# Side-chain edits in a minibinder for a Clostridium methyltransferase

The target is a methyltransferase from Clostridium.

Target sequence: MNMNDKAARFDKMVRERKDDELGLFEKYDEILCKIRKKIIDSKAKTVIDIGCGTGNLCGQLSKTIEVIGIDKSKEMLEGAKEKYKNMKFVQGSFLDKAFMQNKADIVVTTFAFHALKEDQKKAAIKNMLGYLKRDGKIIIADYMFKNDLEKEKCKKNLLFLERRELWEAVNCKYYSKVEVLENYVRQLGLEVNSEYIVNFTWIVEIVKKS

Starting binder sequence: MPPTPAQRRNRKRLRYLVDPYFYAAFFTGDAANYQKFEHYRRARDVAYAYGPTTVAEAERIARAQ

This is the structural model for those sequences.
């Protein structure tokens, strides 16, 4: 394994986890298994994985499911292609106009959505809806705060403990606020369901319906 | 043998050095951040294995291995 390889470094960090004081990787495998089960139970035949990284989520799905992995990092995709030869990979982002309209049963993204600013998150959701067939579903698993109050409580706690560097690690990304995300989705007239898992991790499901 | 107070302090200090580089490497993917993470991780492991009481001594021992 070449440790100058970005994909190899990422996989090692996710696998080892023991230095994760914030608990960002807690229950990581369980969360991925839960999302795979949702995909399987939906009888999805075509899945798009945005921000697929090294392919850890969908690379373990049955070969009967068509998976297209999208990631902006060429290095991540190179690692994913080595691991999961039965997946298709495309270099791109949440905000690219993809070539695959109305094709997917599920669009899924794990631990990548926090890279997007608020207006970008709205554009990304509209893009993901455009990829979906009727009655398709978006699944977002990511680090989130329930609301502004919970974000402020996190900040105050870490500063009280004199761990400003941990707060900076959290705050340098754009964690969604679950309630803001839910309100936006409902404003689009769509069904949304949110589930708290552990620490900062939530799963949000959006149904492209009616 | 349980660690002395000085050994416990050094181990704690090294853990706090590891965390910022761990998350910087995690979120950026940058090789420089990863190298810093690995540098301090090795020093931390030395502090647990051999019991040096300063960061500098833990670093010296880690480089010697």
């Amino acid at each position: 394994m070449n440790m100058n390889d970005k994909a190899a470094r990422f996989d090692k960090m996710v696998r080892e986890r023991k230095d994760d004081e914030l608990g960002l990787f807690e229950k990581y495998d369980e969360i991925l298994c839960k999302i795979r089960k949702k995909i399987i139970d939906s009888k999805a035949k075509t899945v798009i994985d945005i921000g697929c990284g090294t392919g850890n989520l969908c690379g373990q799905l049955s070969k009967t499911i068509e998976v297209i992995g999208i990631d902006k990092s060429k290095e991540m995709l190179e690692g994913a292609k080595e691991k999961y030869k039965n997946m298709k990979f495309v270099q791109g982002s949440f905000l690219d106009k993809a070539f695959m309209q109305n094709k997917a049963d599920i669009v899924v993204t794990t631990f990548a959505f926090h890279a997007l600013k608020e207006d970008q998150k709205k554009a990304a959701i509209k893009n993901m809806l455009g990829y979906l067939k009727r009655d398709g579903k978006i699944i977002i698993a990511d680090y989130m705060f329930k609301n502004d109050l919970e974000k402020e409580k996190c900040k105050k706690n870490l500063l009280f403990l004199e761990r400003r560097e941990l707060w900076e690690a959290v705050n340098c990304k754009y964690y969604s606020k679950v309630e803001v995300l839910e309100n936006y989705v409902r404003q689009l007239g769509l069904e949304v369901n949110s589930e708290y898992i552990v620490n900062f991790t939530w799963i949000v499901e959006i149904v492209k319906k009616s | 043998m349980p660690p002395t107070p000085a050994q416990r302090r050094n181990r704690k200090r090294l853990r706090y050095l590891v965390d910022p580089y761990f998350y910087a490497a995690f979120f950026t993917g940058d090789a420089a951040n990863y190298q810093k993470f690995e540098h301090y991780r090795r020093a931390r492991d030395v502090a647990y294995a051999y019991g040096p009481t300063t960061v500098a001594e833990a670093e010296r021992i880690a480089r010697a291995q």

All structures and binding effects here are computed, not measured.

## Round 1: D19Y, P20R and A25F

In the binder's first helix, D19 forms a salt bridge with target R163 but lies near the like-charged target E21. Binder P20 rests against target E165, and binder A25 against target M13. Do D19Y, P20R and A25F together push affinity up or down?

Prediction: Down. The starting design stays.

The variant has no reliable modelled placement. The larger side chains may crowd the interface, but no single edit can be blamed.

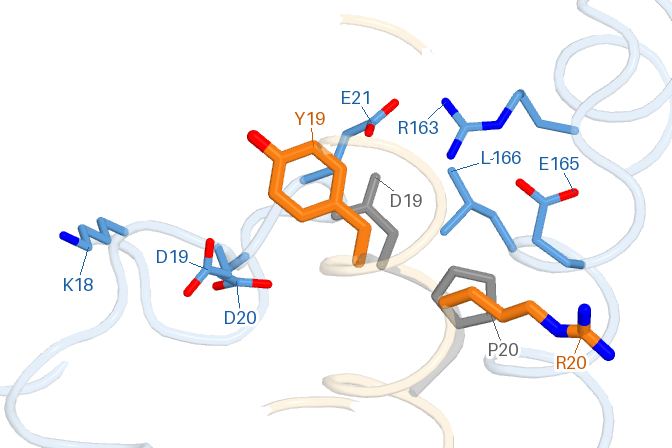
Binder D19Y and P20R overlaid on the earlier pose near target E21, R163 and E165, with old side chains gray, new ones orange and target residues blue. Throughout, dashed lines are the polar contacts of just the one model drawn; a bond that most other predictions lack is treated as absent in the text.

## Round 2: P20N

Binder P20, which touches target E165, now changes alone to a small, polar asparagine. Does P20N improve affinity for the target?

Prediction: No, affinity drops, and P20 is kept.

The docking is too uncertain to reveal new contacts. Asparagine may suit the local helix shape less well than proline does.

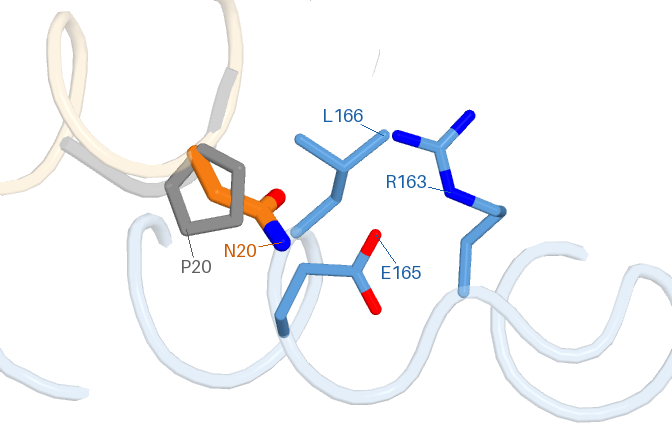
Binder P20N superimposed on the earlier pose, beside target R163, E165 and L166.

## Round 3: V18R, F22Y and F37Y

In the binder's first helix, V18 grazes target D19, while F22 lies against target M13, D19, D20 and F25. Binder F37, in the second helix, also meets target D19. Would V18R, F22Y and F37Y make a stronger or weaker binder?

Prediction: Stronger. All three edits are carried forward.

Binder R18 forms salt bridges with target D19 and E21, and binder Y37 hydrogen-bonds to target D19. Binder Y22 keeps the old contacts except target F25. Elsewhere, binder R44 loses its salt bridge to target D19, and binder Y23 its packing against target D20 and L166. The new polar partners for this acidic loop probably outweigh those losses, though each edit's share is unknown.

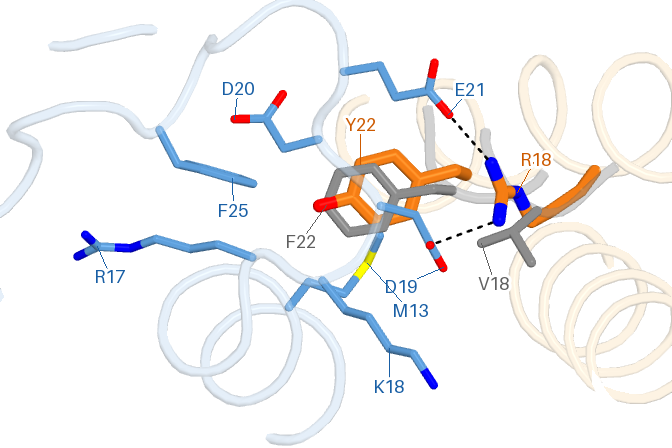
Binder F22Y and V18R with target M13, D19, D20, E21 and F25.

## Round 4: K12Y and Y34L

Binder K12, in the first helix, makes a salt bridge with target E162. Binder Y34, in the second, covers target M3, R9 and M13. With K12Y and Y34L, does the binder hold on as well as before?

Prediction: No, it holds on far less well. Neither edit is kept.

No dependable bound structure emerges. Removing the charge pair, shrinking the aromatic surface, or both could be responsible.

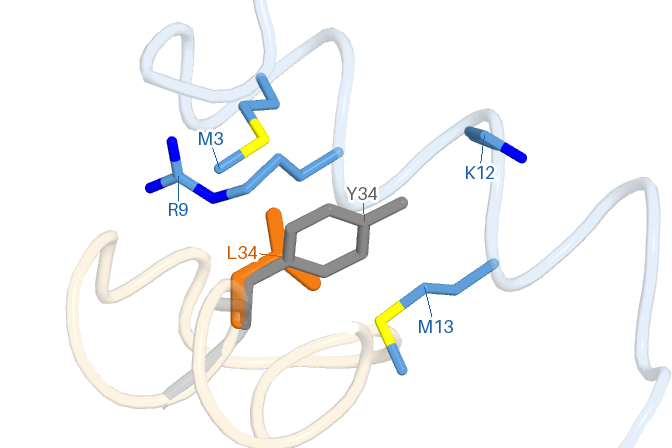
Binder Y34L overlaid on the earlier pose, with target M3, R9, K12 and M13.

## Round 5: D30Y, A31V and Y37R

Binder loop residue D30 brushes target R9, and binder A31, in the second helix, lightly touches target N4 and R9. Binder Y37 hydrogen-bonds to target D19. Which binds more strongly, the variant with D30Y, A31V and Y37R or the best design so far?

Prediction: The best design so far, by a wide margin, so it stays.

The variant cannot be placed with confidence. Arginine could pair with an aspartate in principle, but may fit worse here than tyrosine. Added bulk near target R9 is another possible cause.

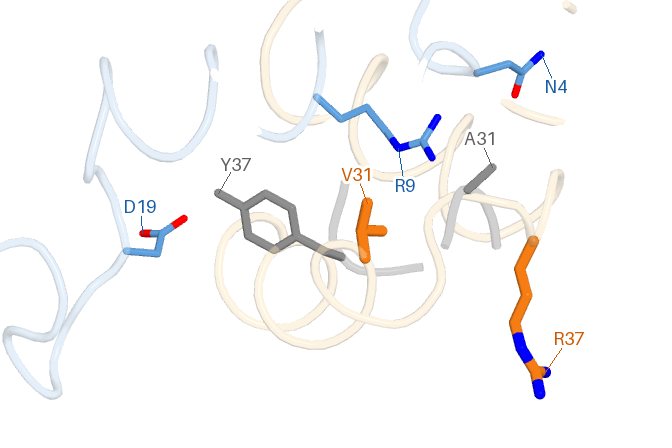
Binder Y37R and A31V set onto the earlier pose, near target N4, R9 and D19.

## Round 6: A25I

Binder A25, in the first helix, sets its methyl group against target M13. Does A25I make the binder bind better?

Prediction: No, it binds much worse. Alanine remains.

The modelled placement is unreliable, but a plausible inference is that there is little room beside target M13. That also fits round 1, where phenylalanine occupies this position.

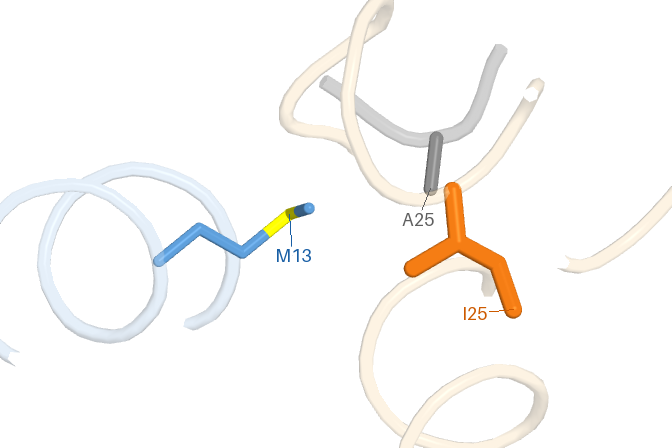
Binder A25I overlaid on the earlier pose, next to target M13.

## Round 7: D19N

Binder D19 pairs with target R163 and touches target L166, but its negative charge sits near target E21 and E165. Does the similarly sized, neutral side chain of D19N move affinity up or down?

Prediction: Up. D19N joins the best design so far.

Binder N19 hydrogen-bonds to target E21, and binder R15 gains a salt bridge with the same glutamate. Easing repulsion in this acidic patch seems worth more than the lost pairing with target R163.

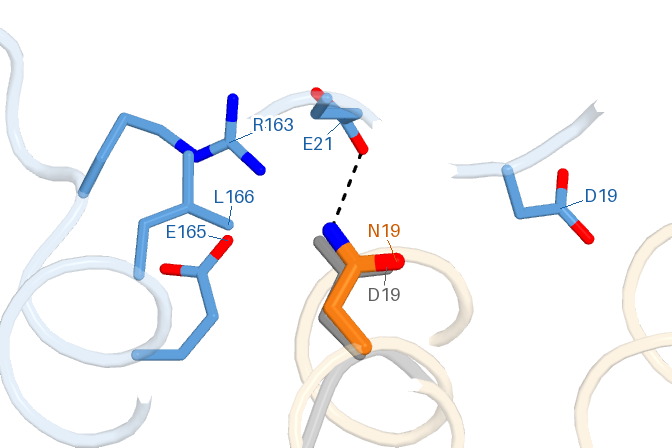
Binder D19N among target D19, E21, R163, E165 and L166.

## Round 8: R41L

Binder R41, in the second helix, lies close to another positive residue, target K18. Does R41L improve affinity?

Prediction: No, affinity drops sharply, and R41 stays.

Removing a like-charge pairing might be expected to help, yet the variant has no trustworthy pose. The contacts do not explain this result.

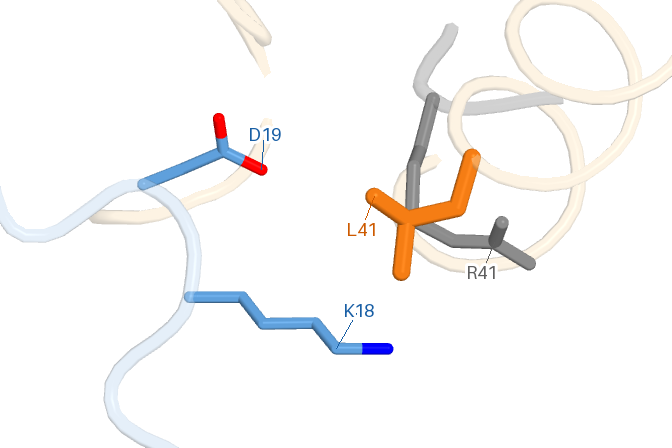
Binder R41L with target K18 and D19.

## Round 9: N19K

Binder N19 hydrogen-bonds to target E21. If N19K puts a longer, positive side chain there, is the result a stronger or weaker binder?

Prediction: Much weaker. N19 is retained.

Binder K19 forms a salt bridge with target E21 but comes near the positive target R163. Binder R15 loses its bridge to target E21, while binder Y16 and R18 lose packing against target R163 and D19, respectively. With both charges nearby, this site probably prefers a compact, neutral residue.

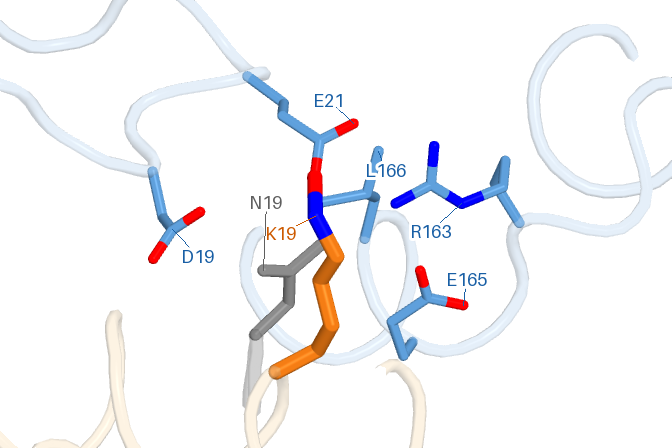
Binder N19K beside target D19, E21, R163 and E165.

## Round 10: F27R

Binder F27, in the first helix, nestles among target L24, H114, Y143 and K173. Does the F27R variant hold the target as well as before?

Prediction: No, its hold is far weaker. F27 stays.

No convincing complex is found. Arginine probably cannot replace the ring's nonpolar packing, and partly burying its charge would be costly.

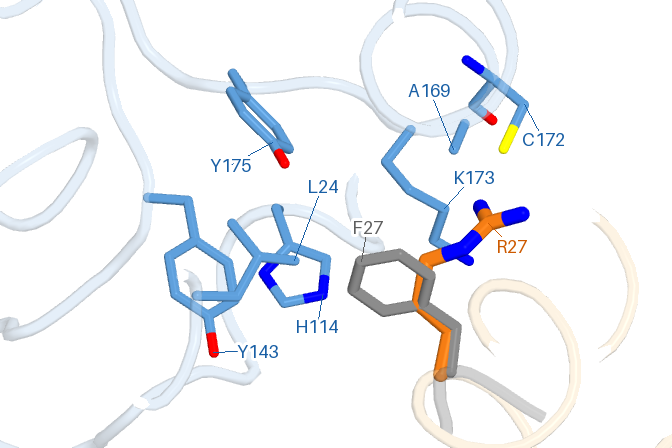
Binder F27R superimposed on the earlier pose, with target L24, H114, Y143 and K173.

## Round 11: Y16S, N19S and F26A

Binder Y16, in the first helix, hydrogen-bonds to the backbone of target E162 and leans on target R163 and E165. Along that helix, N19 bonds to target E21, and F26 contacts target F10, M13, F25 and Y143. Which binds more strongly, the variant with Y16S, N19S and F26A or the best design so far?

Prediction: Neither; they look about equivalent. The edits are not adopted.

Binder S16 still touches target E165, binder A26 still meets target M13 and F25, and binder S19 hydrogen-bonds to target E21 and R163. Binder R15 loses its bridge to target E21, and binder Y34 its contact with target M3. The serine at position 19 may offset the lost packing, but the effects cannot be separated.

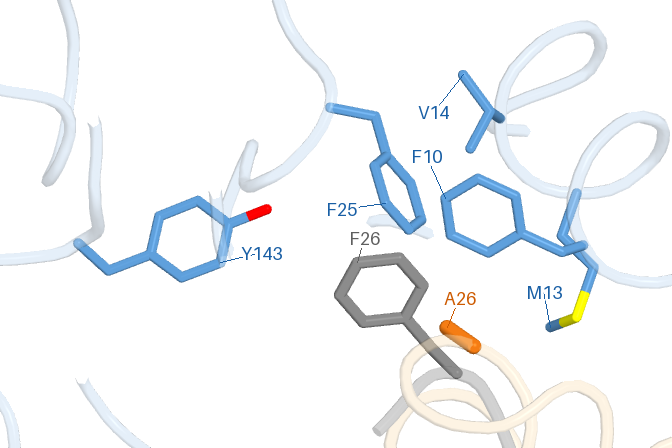
Binder F26A with target F10, M13, F25 and Y143.

## Round 12: Y16P

Binder Y16 reaches from the first helix to target E162, R163 and E165. Does Y16P make binding better?

Prediction: No, it makes binding far worse. Y16 is kept.

The variant's position is uncertain. Since serine is tolerated here in round 11, the likelier problem is proline distorting the helix, as it lacks a backbone hydrogen-bond donor.

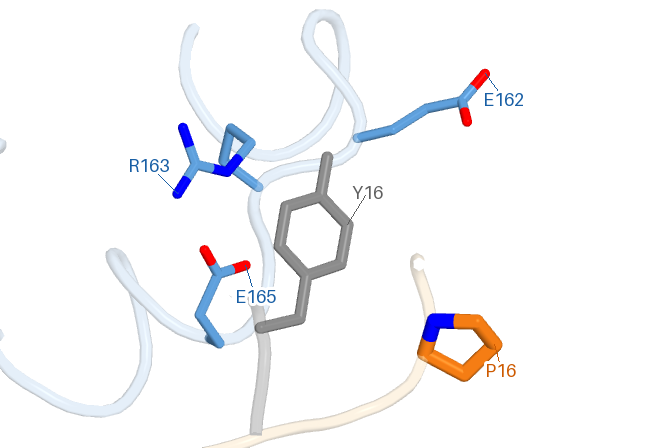
Binder Y16P overlaid on the earlier pose, near target E162, R163 and E165.

## Round 13: F26Y

Binder F26 sits among target F10, M13, F25 and Y143. Does adding a hydroxyl through F26Y push affinity up or down?

Prediction: Up. F26Y is carried forward.

Binder Y26 preserves those contacts, reaches target L24 and hydrogen-bonds to target Y143. The gain likely comes from adding a polar bond without giving up ring packing.

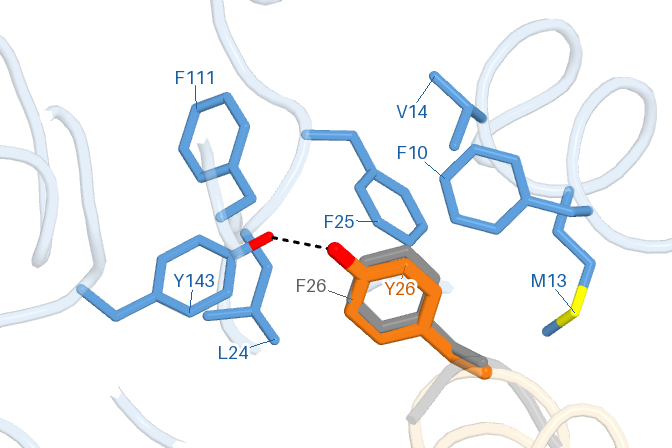
Binder F26Y among target F10, M13, L24, F25 and Y143.

## Round 14: N19T and P20K

Binder N19 now hydrogen-bonds to target E21 and E165, and binder P20 rests on target E165. Do N19T and P20K improve affinity?

Prediction: Yes, affinity improves. Both edits are kept.

Binder T19 keeps the bond to target E21 and presses against target E165 and L166, while binder K20 only skims target E165. Binder Y23 regains target L166, though binder Y16 loses its contacts with target E162 and R163. Threonine's mix of polar and nonpolar groups may help, as may lysine's charge near a glutamate, but neither edit is tested alone. Despite rounds 1 and 2, proline appears replaceable.

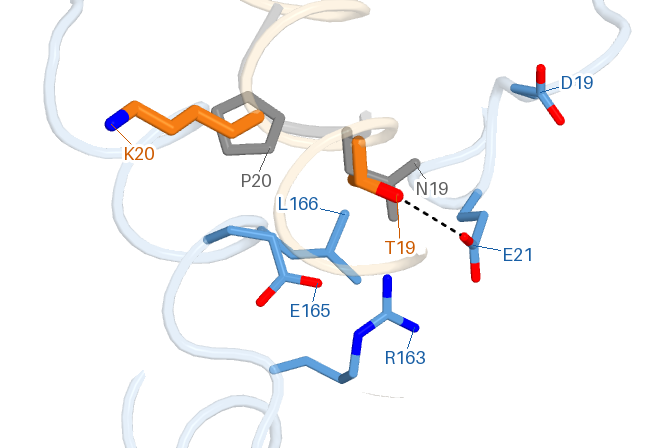
Binder N19T and P20K with target E21, R163, E165 and L166.

## Round 15: R18M

Binder R18 forms salt bridges with target D19 and E21, although it lies near the like-charged target R163. Would R18M give a stronger or weaker binder?

Prediction: Far weaker. R18 stays.

The binder adopts a different modelled pose, with M18 against target L161. This suggests that arginine's salt bridges help set the binder's orientation.

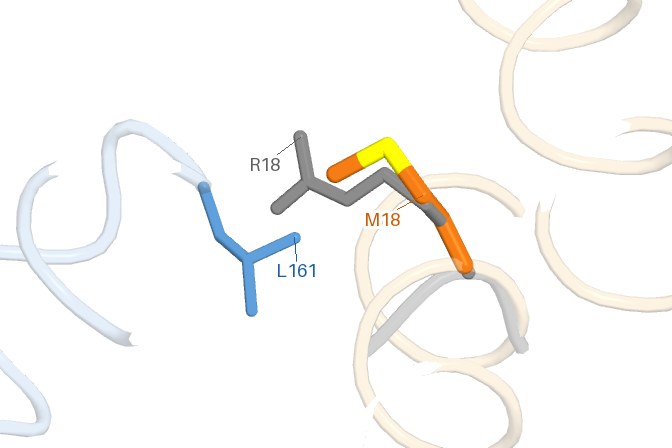
Binder R18M beside target L161, with the old binder laid onto the new pose.

## What this target wants from a binder

The best design overall comes from round 14 and differs from the start by V18R, D19T, P20K, F22Y, F26Y and F37Y. It has a confidently modelled interface and is predicted to bind far better than the start.

Final binder sequence: MPPTPAQRRNRKRLRYLRTKYYYAAYFTGDAANYQKYEHYRRARDVAYAYGPTTVAEAERIARAQ

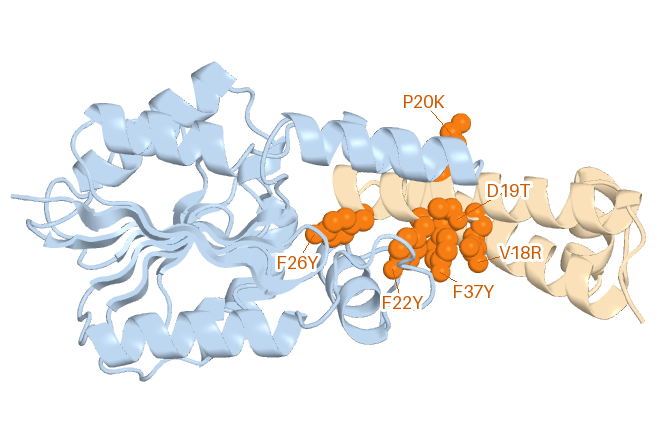
The whole final complex, with the target pale blue, the binder pale orange and side chains that differ from the start as orange spheres.

The predictions favor an aromatic face built from binder Y22, Y23, Y26 and F27, covering the target surface around M13, L24 and F25. Tyrosine at binder position 26 adds a hydrogen bond to target Y143, and binder Y34 extends the packing toward target M3 and R9.

Around that face, they favor positive charges and hydrogen-bond donors for the target's acidic residues. Binder R18 pairs with target D19 and E21, binder R15 with target E21, binder K12 with target E162, and binder Y37 with target D19. Binder position 19 fares best with a small, neutral, polar side chain such as threonine or asparagine.

On the binder, the predictions argue against charge at 19, bulk at 25, proline at 16, asparagine at 20, arginine at 27, and the nonpolar replacements R18M and R41L.